The target is a cadherin domain of human Protocadherin Fat 4.

Target sequence: SRPVYSFDIPEDTIPGSLVAAILATDDDSGVNGEITYIVNEDDEDGIFFLNPITGVFNLTRLLDYEVQQYYILTVRAEDGGGQFTTIRVYFNILDVNDNPPIF

Starting minibinder sequence: GPPKIEPLVNFATGNYTADDLIVVIRHMANNVIVHIRRTPADGAERILREMLRLFDGIREFAKNLPGYEKVLAAQDEATRRVREAIRAKQ

In silico complex, binder last:
């Protein structure tokens, strides 16, 4: 089975914030050690943006626990030799109960 | 063989150390350098700017940690290494 990696994200996280980093490593050196990170196009509307070079996720939009409690992204890391590994990244949205309603 | 992927840092929950951030910084720089060697000079400068933007973000998470100065030093060294890789394309 493919590994599933979970990151807890409070719903009040500010858009633009770094939320997570993943690391792909390869036993090979040189050009075969080049890593490109790719999110499958079937995934969410770009709410979590993955930088293809750095492996860092940014939040791009406001979260709302009441609307969506989690996101699952299929992430692939490809090396320079064309080999790849796929994982699932699970962003679990944390409910911020103490937020007062805004009227 | 194929690459191995592992979670490295959860920025949102604060469960990380300065050493964890230093690993992130060093791995970013290593991979950035490899990409820069295959990229024309103007694209290489854009990649550097993106990395520096991420470094600014990482400093916000690092500033209250024991070892903050080590994070800054790792960023400085990573920046020097990347600039050297760009210069080598000249």
């Amino acid at each position: 089975s493919r590994p599933v990696y979970s990151f807890d994200i409070p719903e009040d996280t500010i858009p633009g914030s770094l939320v997570a980093a993943i690391l792909a490593t390869d036993d090979d050196s040189g050009v075969n050690g080049e890593i490109t990170y790719i999110v499958n196009e079937d995934d969410e509307d770009g709410i979590f943006f993955l930088n293809p070079i750095t492996g860092v996720f940014n939040l791009t939009r406001l979260l709302d626990y009441e609307v969506q409690q989690y996101y699952i992204l299929t992430v692939r890391a490809e090396d320079g030799g064309g080999q790849f590994t796929t994982i699932r990244v699970y962003f679990n949205i944390l409910d911020v109960n103490d937020n007062p309603p805004i009227f | 063989g194929p690459p191995k992927i592992e979670p490295l840092v959860n920025f949102a929950t604060g469960n990380y150390t300065a050493d964890d951030l230093i690993v992130v910084i060093r791995h970013m720089a290593n991979n950035v350098i490899v990409h820069i060697r295959r990229t024309p000079a103007d694209g290489a400068e854009r990649i550097l700017r993106e990395m520096l933007r991420l470094f600014d973000g990482i400093r916000e998470f690092a500033k209250n940690l024991p070892g903050y100065e080590k994070v800054l030093a790792a960023q400085d060294e990573a920046t020097r290494r990347v600039r050297e890789a760009i210069r080598a394309k000249q």

All structures and effects on binding described here are computed predictions, not laboratory measurements.

The first candidate, Ala12Gly/Thr13Ser, is level in the prediction with the starting design, which remains the reference, the best design so far. In the binder's N-terminal loop, Ala12 rests against target Ile9 and Thr13 against target Asp8. Their smaller replacements only graze the target, while binder His27 gains a hydrogen bond to target Tyr37 and binder Val32 meets target Ile53, perhaps in compensation.

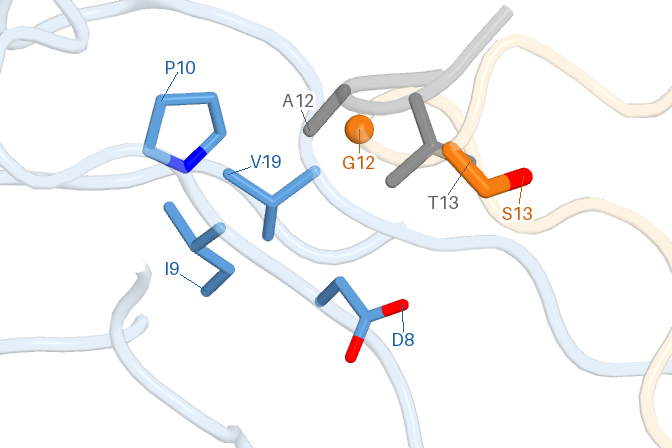
Ala12Gly/Thr13Ser beside target Asp8, Ile9, Pro10 and Val19, with old side chains gray, new ones orange and target residues blue. Dashes in these pictures mark polar contacts in a single prediction; the text counts only contacts that most of the models share.

Phe11His/His27Val comes out far behind in the prediction. In the reference, loop residue Phe11 covers target Leu18, Val19 and Ala20, and His27 of the first helix lies against target Leu23. The candidate cannot be placed reliably on the target. A polar imidazole may suit the hydrophobic patch poorly, but the two edits cannot be judged separately.

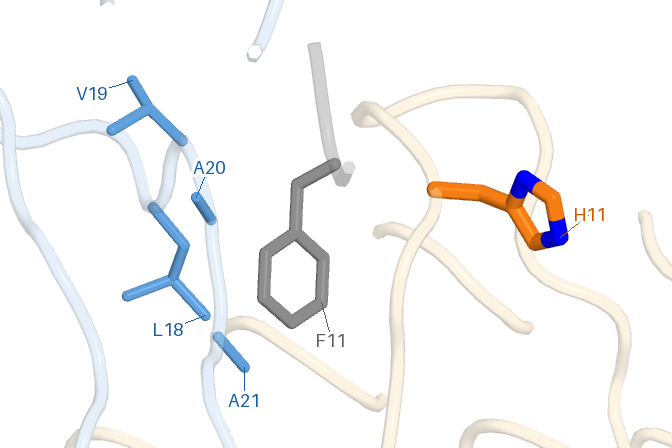
Phe11His, overlaid on the reference pose, with target Leu18, Val19, Ala20 and Ala21.

Phe11Leu on its own underperforms in silico. Leucine touches the same target residues and keeps the backbone hydrogen bond with target Val19, to which binder Ala12 now also bonds. The contacts do not explain the loss, though a broad aromatic ring may cover this patch better than a branched aliphatic chain.

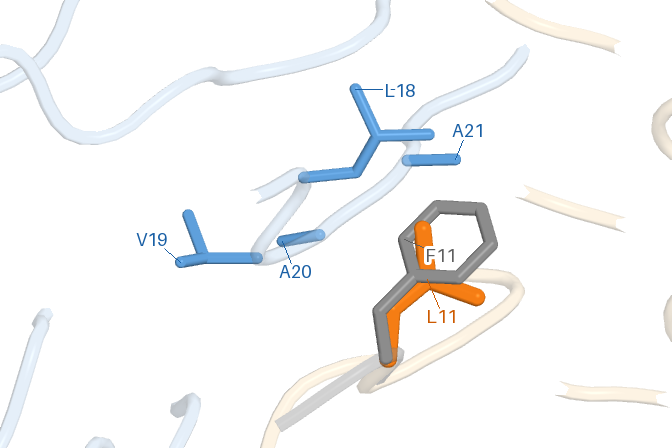
Phe11Leu beside target Leu18, Val19, Ala20 and Ala21.

With Phe11Met/Leu54Lys, predicted affinity is much lower, and no dependable complex emerges. Besides removing the ring at position 11, the candidate puts a positive charge in the second helix, where Leu54 lies against target Thr54 and Val56. Either change could disrupt nonpolar packing.

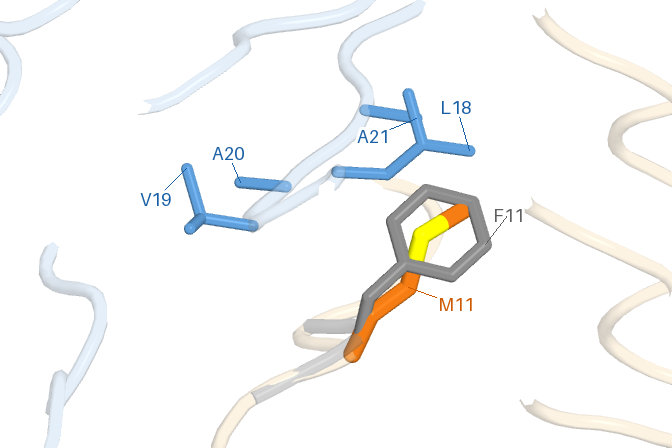
Phe11Met with target residues Leu18 to Ala21.

Leu8Gly brings a predicted gain and becomes the reference. This loop position gives up its side-chain contact with target Leu23 but keeps its backbone hydrogen bond with target Ala21. In the binder's first helix, Val24 now reaches target Leu23 and His27 reaches target Thr25, suggesting that removing the leucine lets the helix settle closer. Binder Ile5 also gains packing against target Tyr5, while binder Pro7 leaves target Phe7.

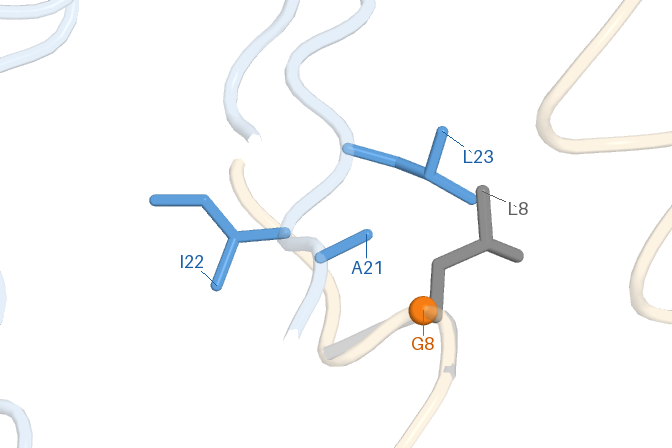
Leu8Gly beside target Ala21, Ile22 and Leu23.

For Pro7Asp/Asn31Phe, the result is a large predicted loss, with the binding geometry left uncertain. In the reference, loop residue Pro7 touches target Tyr5, and Asn31 of the first helix hydrogen-bonds to the backbone of target Ile35 and Ile53. A phenylalanine side chain cannot make those bonds and needs more room, although trading a rigid proline for a charged residue may also contribute.

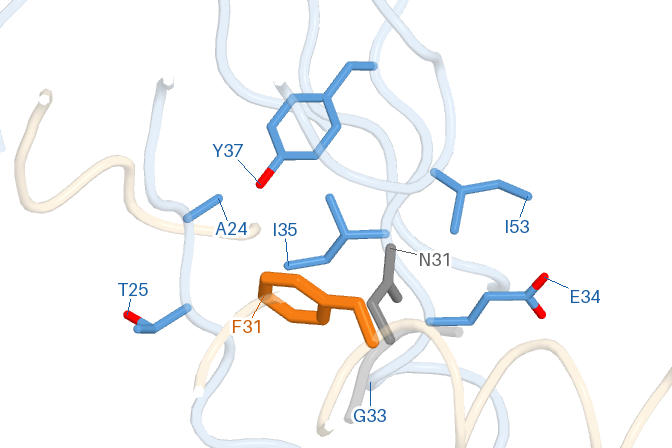
Asn31Phe among target residues including Glu34, Ile35, Tyr37 and Ile53.

The candidate Pro3Asp/Asn31Val comes out behind in the prediction. Binder Pro3 nestles among target Ile35, Ala77, Asp79 and Phe84. Aspartate instead makes hydrogen bonds beside target Asp26, Asp27 and Asp28, whose like charges probably repel it. Val31 touches target Ile53 but loses the asparagine's bonds to the target backbone, so both edits have a plausible cost.

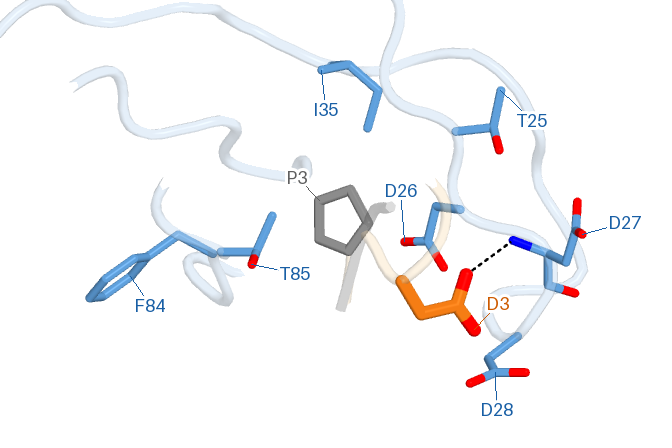
Pro3Asp with target Thr25 to Asp28, Ile35, Phe84 and Thr85.

Predicted affinity is lower for Phe11Tyr/Leu54Phe. Tyr11 keeps the phenylalanine's contacts, whereas Phe54 retains target Leu18 and Val56 but loses target Thr54. The binder's loop also shifts, with Lys4 forming a salt bridge to target Asp27 and Ile5 losing its hydrogen bond to target Tyr5. The added hydroxyl or the bulkier helix residue could be responsible.

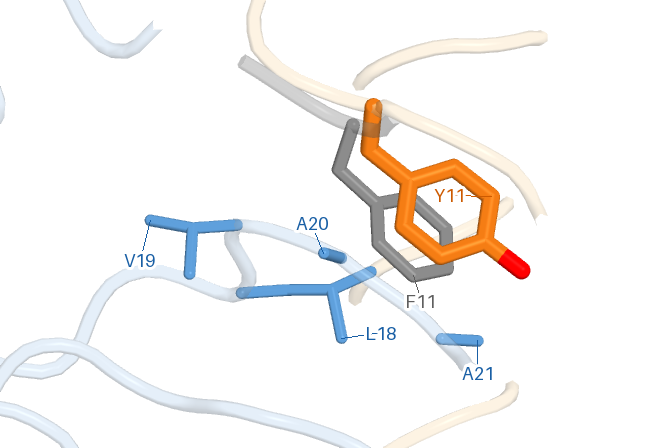
Phe11Tyr beside target Leu18, Val19, Ala20 and Ala21.

Lys4Glu/Phe11Gly underperforms severely in silico and yields no trustworthy placement. Glycine leaves no side chain to cover the patch around target Leu18. Lys4 pairs through its backbone with target Thr25, which glutamate could also do, but a negative charge may be unwelcome so near target Asp26 to Asp28.

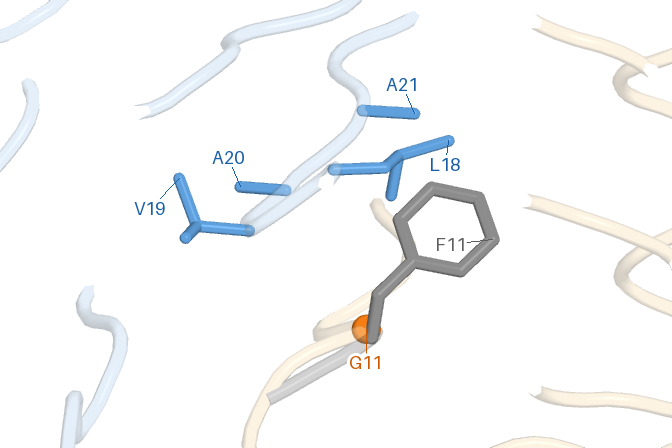
Phe11Gly with target residues Leu18 to Ala21.

Combining Phe11Met/Met28Phe gives a predicted loss. Met11 holds target Leu18 and Val19 but no longer reaches Ala20, while Phe28, in the first helix, meets target Thr54 and Val56 just as methionine does. Binder Pro3 and Ile5 both leave target Ala77. Thinner coverage at position 11 would agree with the leucine result, though it is not isolated here.

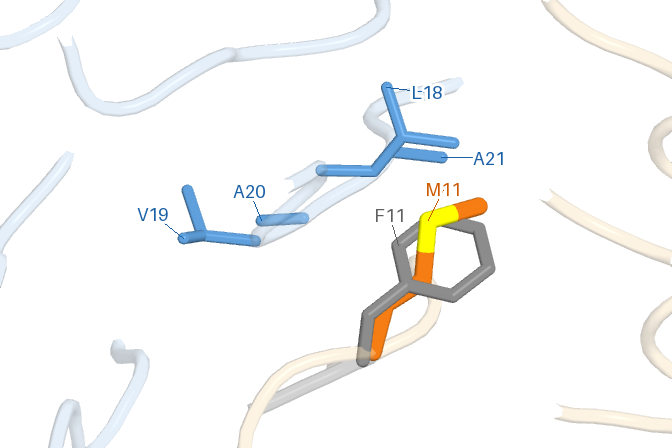
Phe11Met beside target Leu18, Val19, Ala20 and Ala21.

Glu6Asn/Phe11Tyr falls far behind the reference in the prediction. Asn6 preserves the loop's backbone pairing with target Leu23 and adds hydrogen bonds to target Tyr5 and Thr25, and Tyr11 extends to target Ala21. Against this, binder Pro3 and Ile5 lose target Ala77, and Ile5 loses its bond to target Tyr5. These exchanges do not readily explain so large a drop.

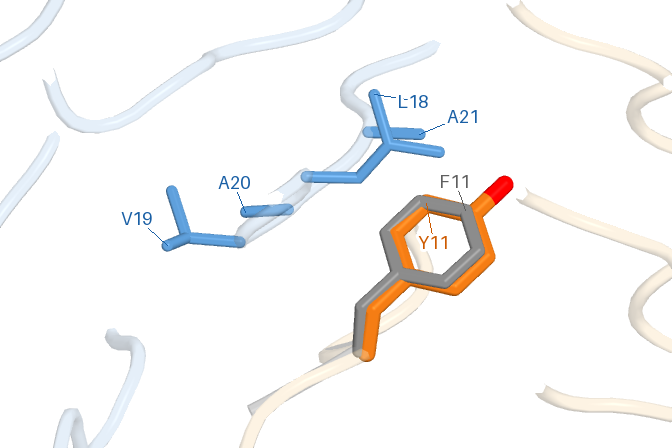
Phe11Tyr with target residues Leu18 to Ala21.

The pair Lys4Asn/Val9Trp has much lower predicted affinity. Both loop positions keep their backbone bonds, Asn4 adds a hydrogen bond to target Asp27, and Trp9 leans on target Leu23. Binder Pro3, however, loses target Ala77 and Asp79. The bulky indole may displace the loop, or the lysine's charge may be missed beside the target's aspartates.

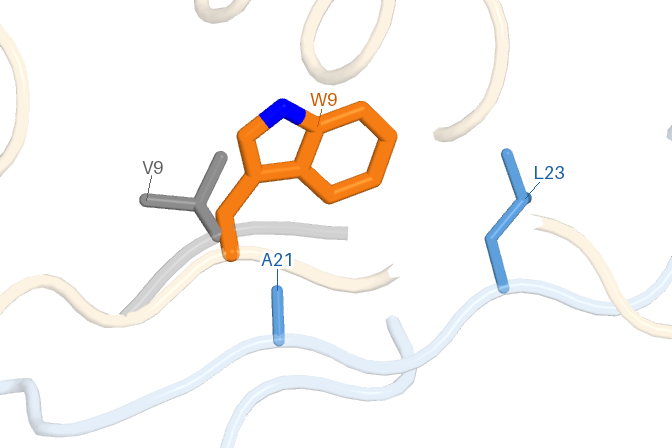
Val9Trp beside target Ala21 and Leu23.

Ile5Val/Val34Ala outperforms the reference in silico, and both edits are carried forward. Val5 keeps target Tyr5 and Ile87, gives up target Ile22, Ala77 and Thr85, and picks up the target's own Pro3. Ala34, in the first helix, still touches target Glu34. Binder Glu6 gains packing with target Leu23 and a hydrogen bond to Thr25, and binder Phe11 reaches target Ala21. The loop may be better seated, but similar shifts occur in losing candidates, so the cause remains uncertain.

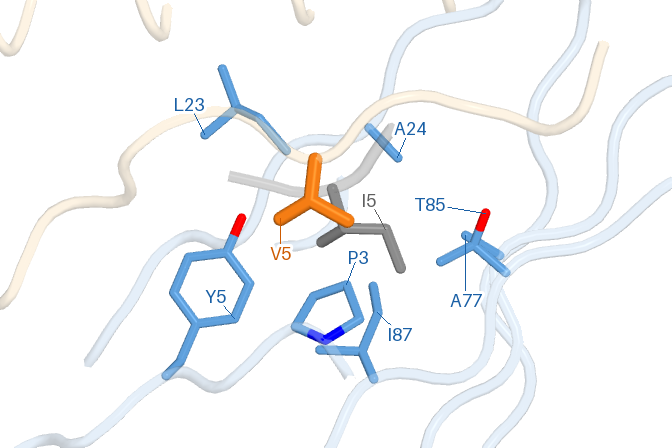
Ile5Val among target residues including Pro3, Tyr5, Ala77, Thr85 and Ile87.

Pro2Glu/Glu6Pro produces a predicted loss. Pro2 rests on target Gln83, whereas Glu2 finds no lasting partner. Pro6, lacking both an amide hydrogen and a polar side chain, loses the backbone bond with target Leu23 and the bond to target Thr25. Binder Pro3 also lets go of target Ile35, Phe84 and Thr85, which suggests that the tip of the loop is peeling away.

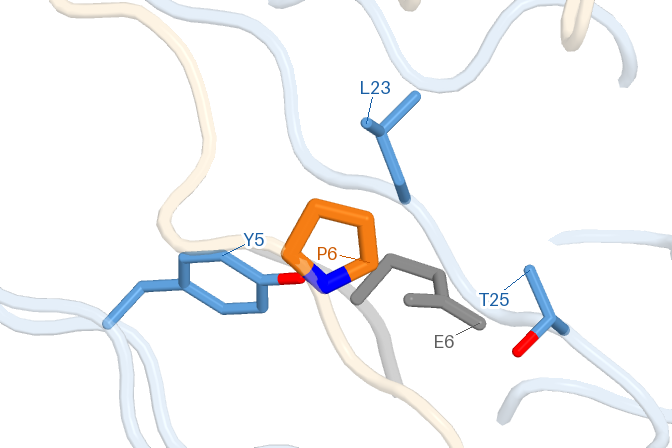
Glu6Pro beside target Tyr5, Leu23 and Thr25.

Pro2Ser/His27Tyr leaves predicted affinity essentially unchanged and is not retained. Ser2 replaces packing against target Gln83 with a backbone hydrogen bond, and Tyr27 lies on target Leu23 and Thr25 as histidine does. Binder Val24 loses target Ala21, but the edited positions keep their partners, which may be why the pair is tolerated.

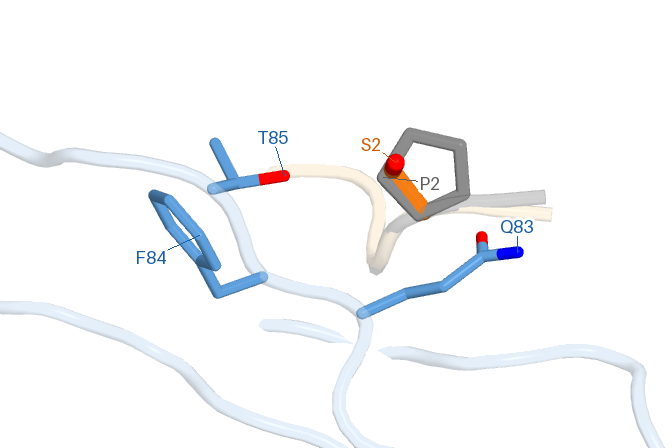
Pro2Ser beside target Gln83, Phe84 and Thr85.

The single edit Glu50Tyr performs on a par with the reference in silico, so glutamate stays. From the second helix, Glu50 hydrogen-bonds to target Asn51, which tyrosine merely brushes. That bond appears to contribute little, as is common for polar contacts that compete with water.

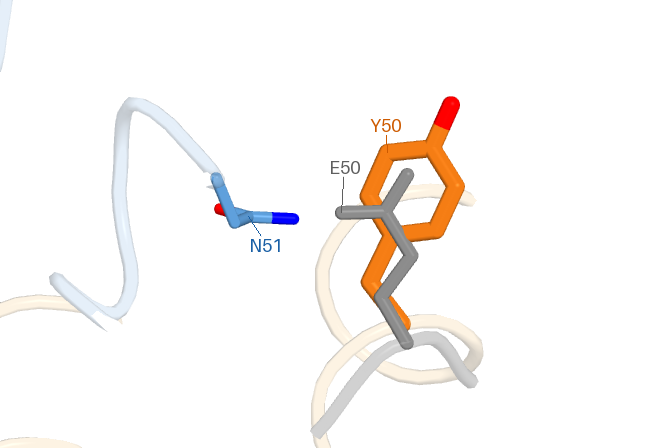
Glu50Tyr beside target Asn51.

With Val9Ile/Phe11Arg, the predicted loss is large. Ile9 maintains the backbone bond with target Ala21, but Arg11 holds only target Val19, abandoning Leu18, Ala20 and Ala21. Binder Ala12 also loses target Ile9 and its backbone bond with target Val19. A charged side chain on this hydrophobic patch is the likelier cause, although isoleucine is not tested alone.

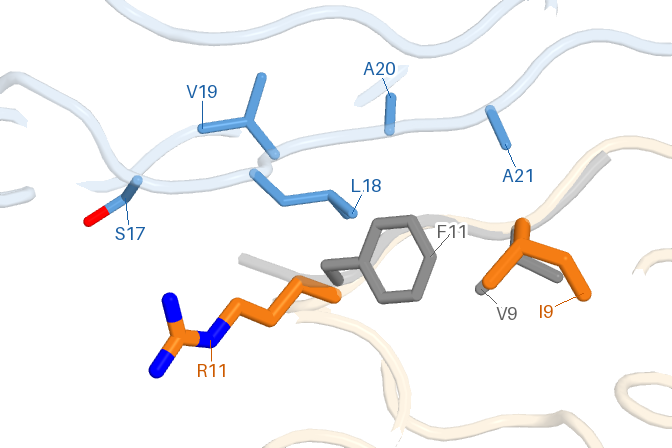
Val9Ile/Phe11Arg with target residues Ser17 to Ala21.

Thr13Tyr/Leu54Glu comes out ahead in the prediction and is adopted. Where Thr13 touches only target Asp8, the tyrosine also spans target Pro10 and Leu94. Glu54 preserves the leucine's contacts with target Leu18, Thr54 and Val56 and adds hydrogen bonds to target Asn51 and Thr54. Its methylenes and carboxylate plausibly suit this partly polar surface, but the gain could come from either edit or both.

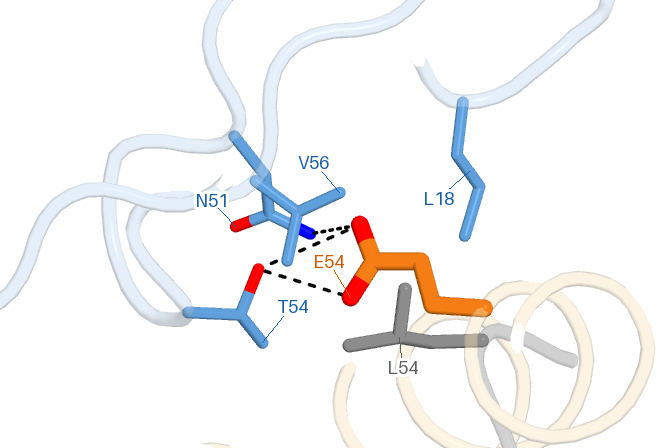
Leu54Glu beside target Leu18, Asn51, Thr54 and Val56.

The best design overall carries Ile5Val/Leu8Gly/Thr13Tyr/Val34Ala/Leu54Glu. It far outperforms the starting design in silico, and its interface is modelled with confidence.

Final sequence: GPPKVEPGVNFAYGNYTADDLIVVIRHMANNVIAHIRRTPADGAERILREMLREFDGIREFAKNLPGYEKVLAAQDEATRRVREAIRAKQ

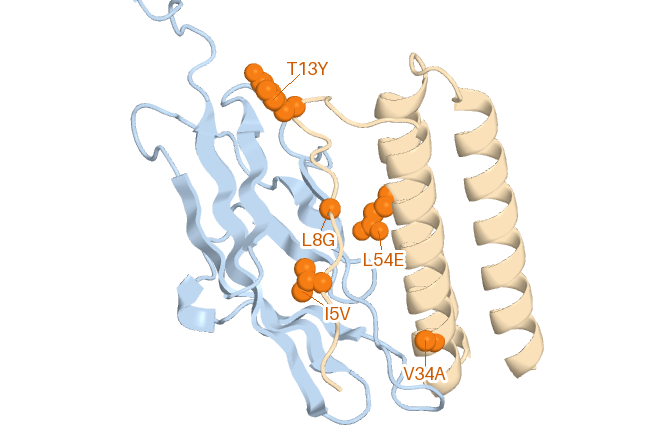
The final complex, with the target pale blue, the binder pale orange and side chains that differ from the start as orange spheres.

The predictions favor a binder whose extended loop pairs with the target backbone, through positions 4, 6, 9, 11 and 12 against target Thr25, Leu23, Ala21 and Val19. Nonpolar side chains anchor this loop: Pro3 by target Ile35 and Phe84, Val5 by target Tyr5 and Ile87, and Phe11 over target Leu18 to Ala21. Every candidate that replaces Phe11 does worse, although only leucine is tested alone. Glycine is preferred to leucine at position 8, and tyrosine at 13 extends the modelled interface.

In the helices, the favored design keeps Val24 and Met28 for packing, Asn31 and His35 for bonds to the target backbone, and Arg38 for a salt bridge with target Glu34. It also has a small residue at 34 and a glutamate at 54 that both packs and hydrogen-bonds. Positions 27 and 50 appear to tolerate tyrosine. Largely on the evidence of paired edits, the predictions disfavor acidic residues at 3 and 4 near the target's aspartates, proline at 6, a bulky ring at 9, nonpolar replacements at 31, and lysine or phenylalanine at 54.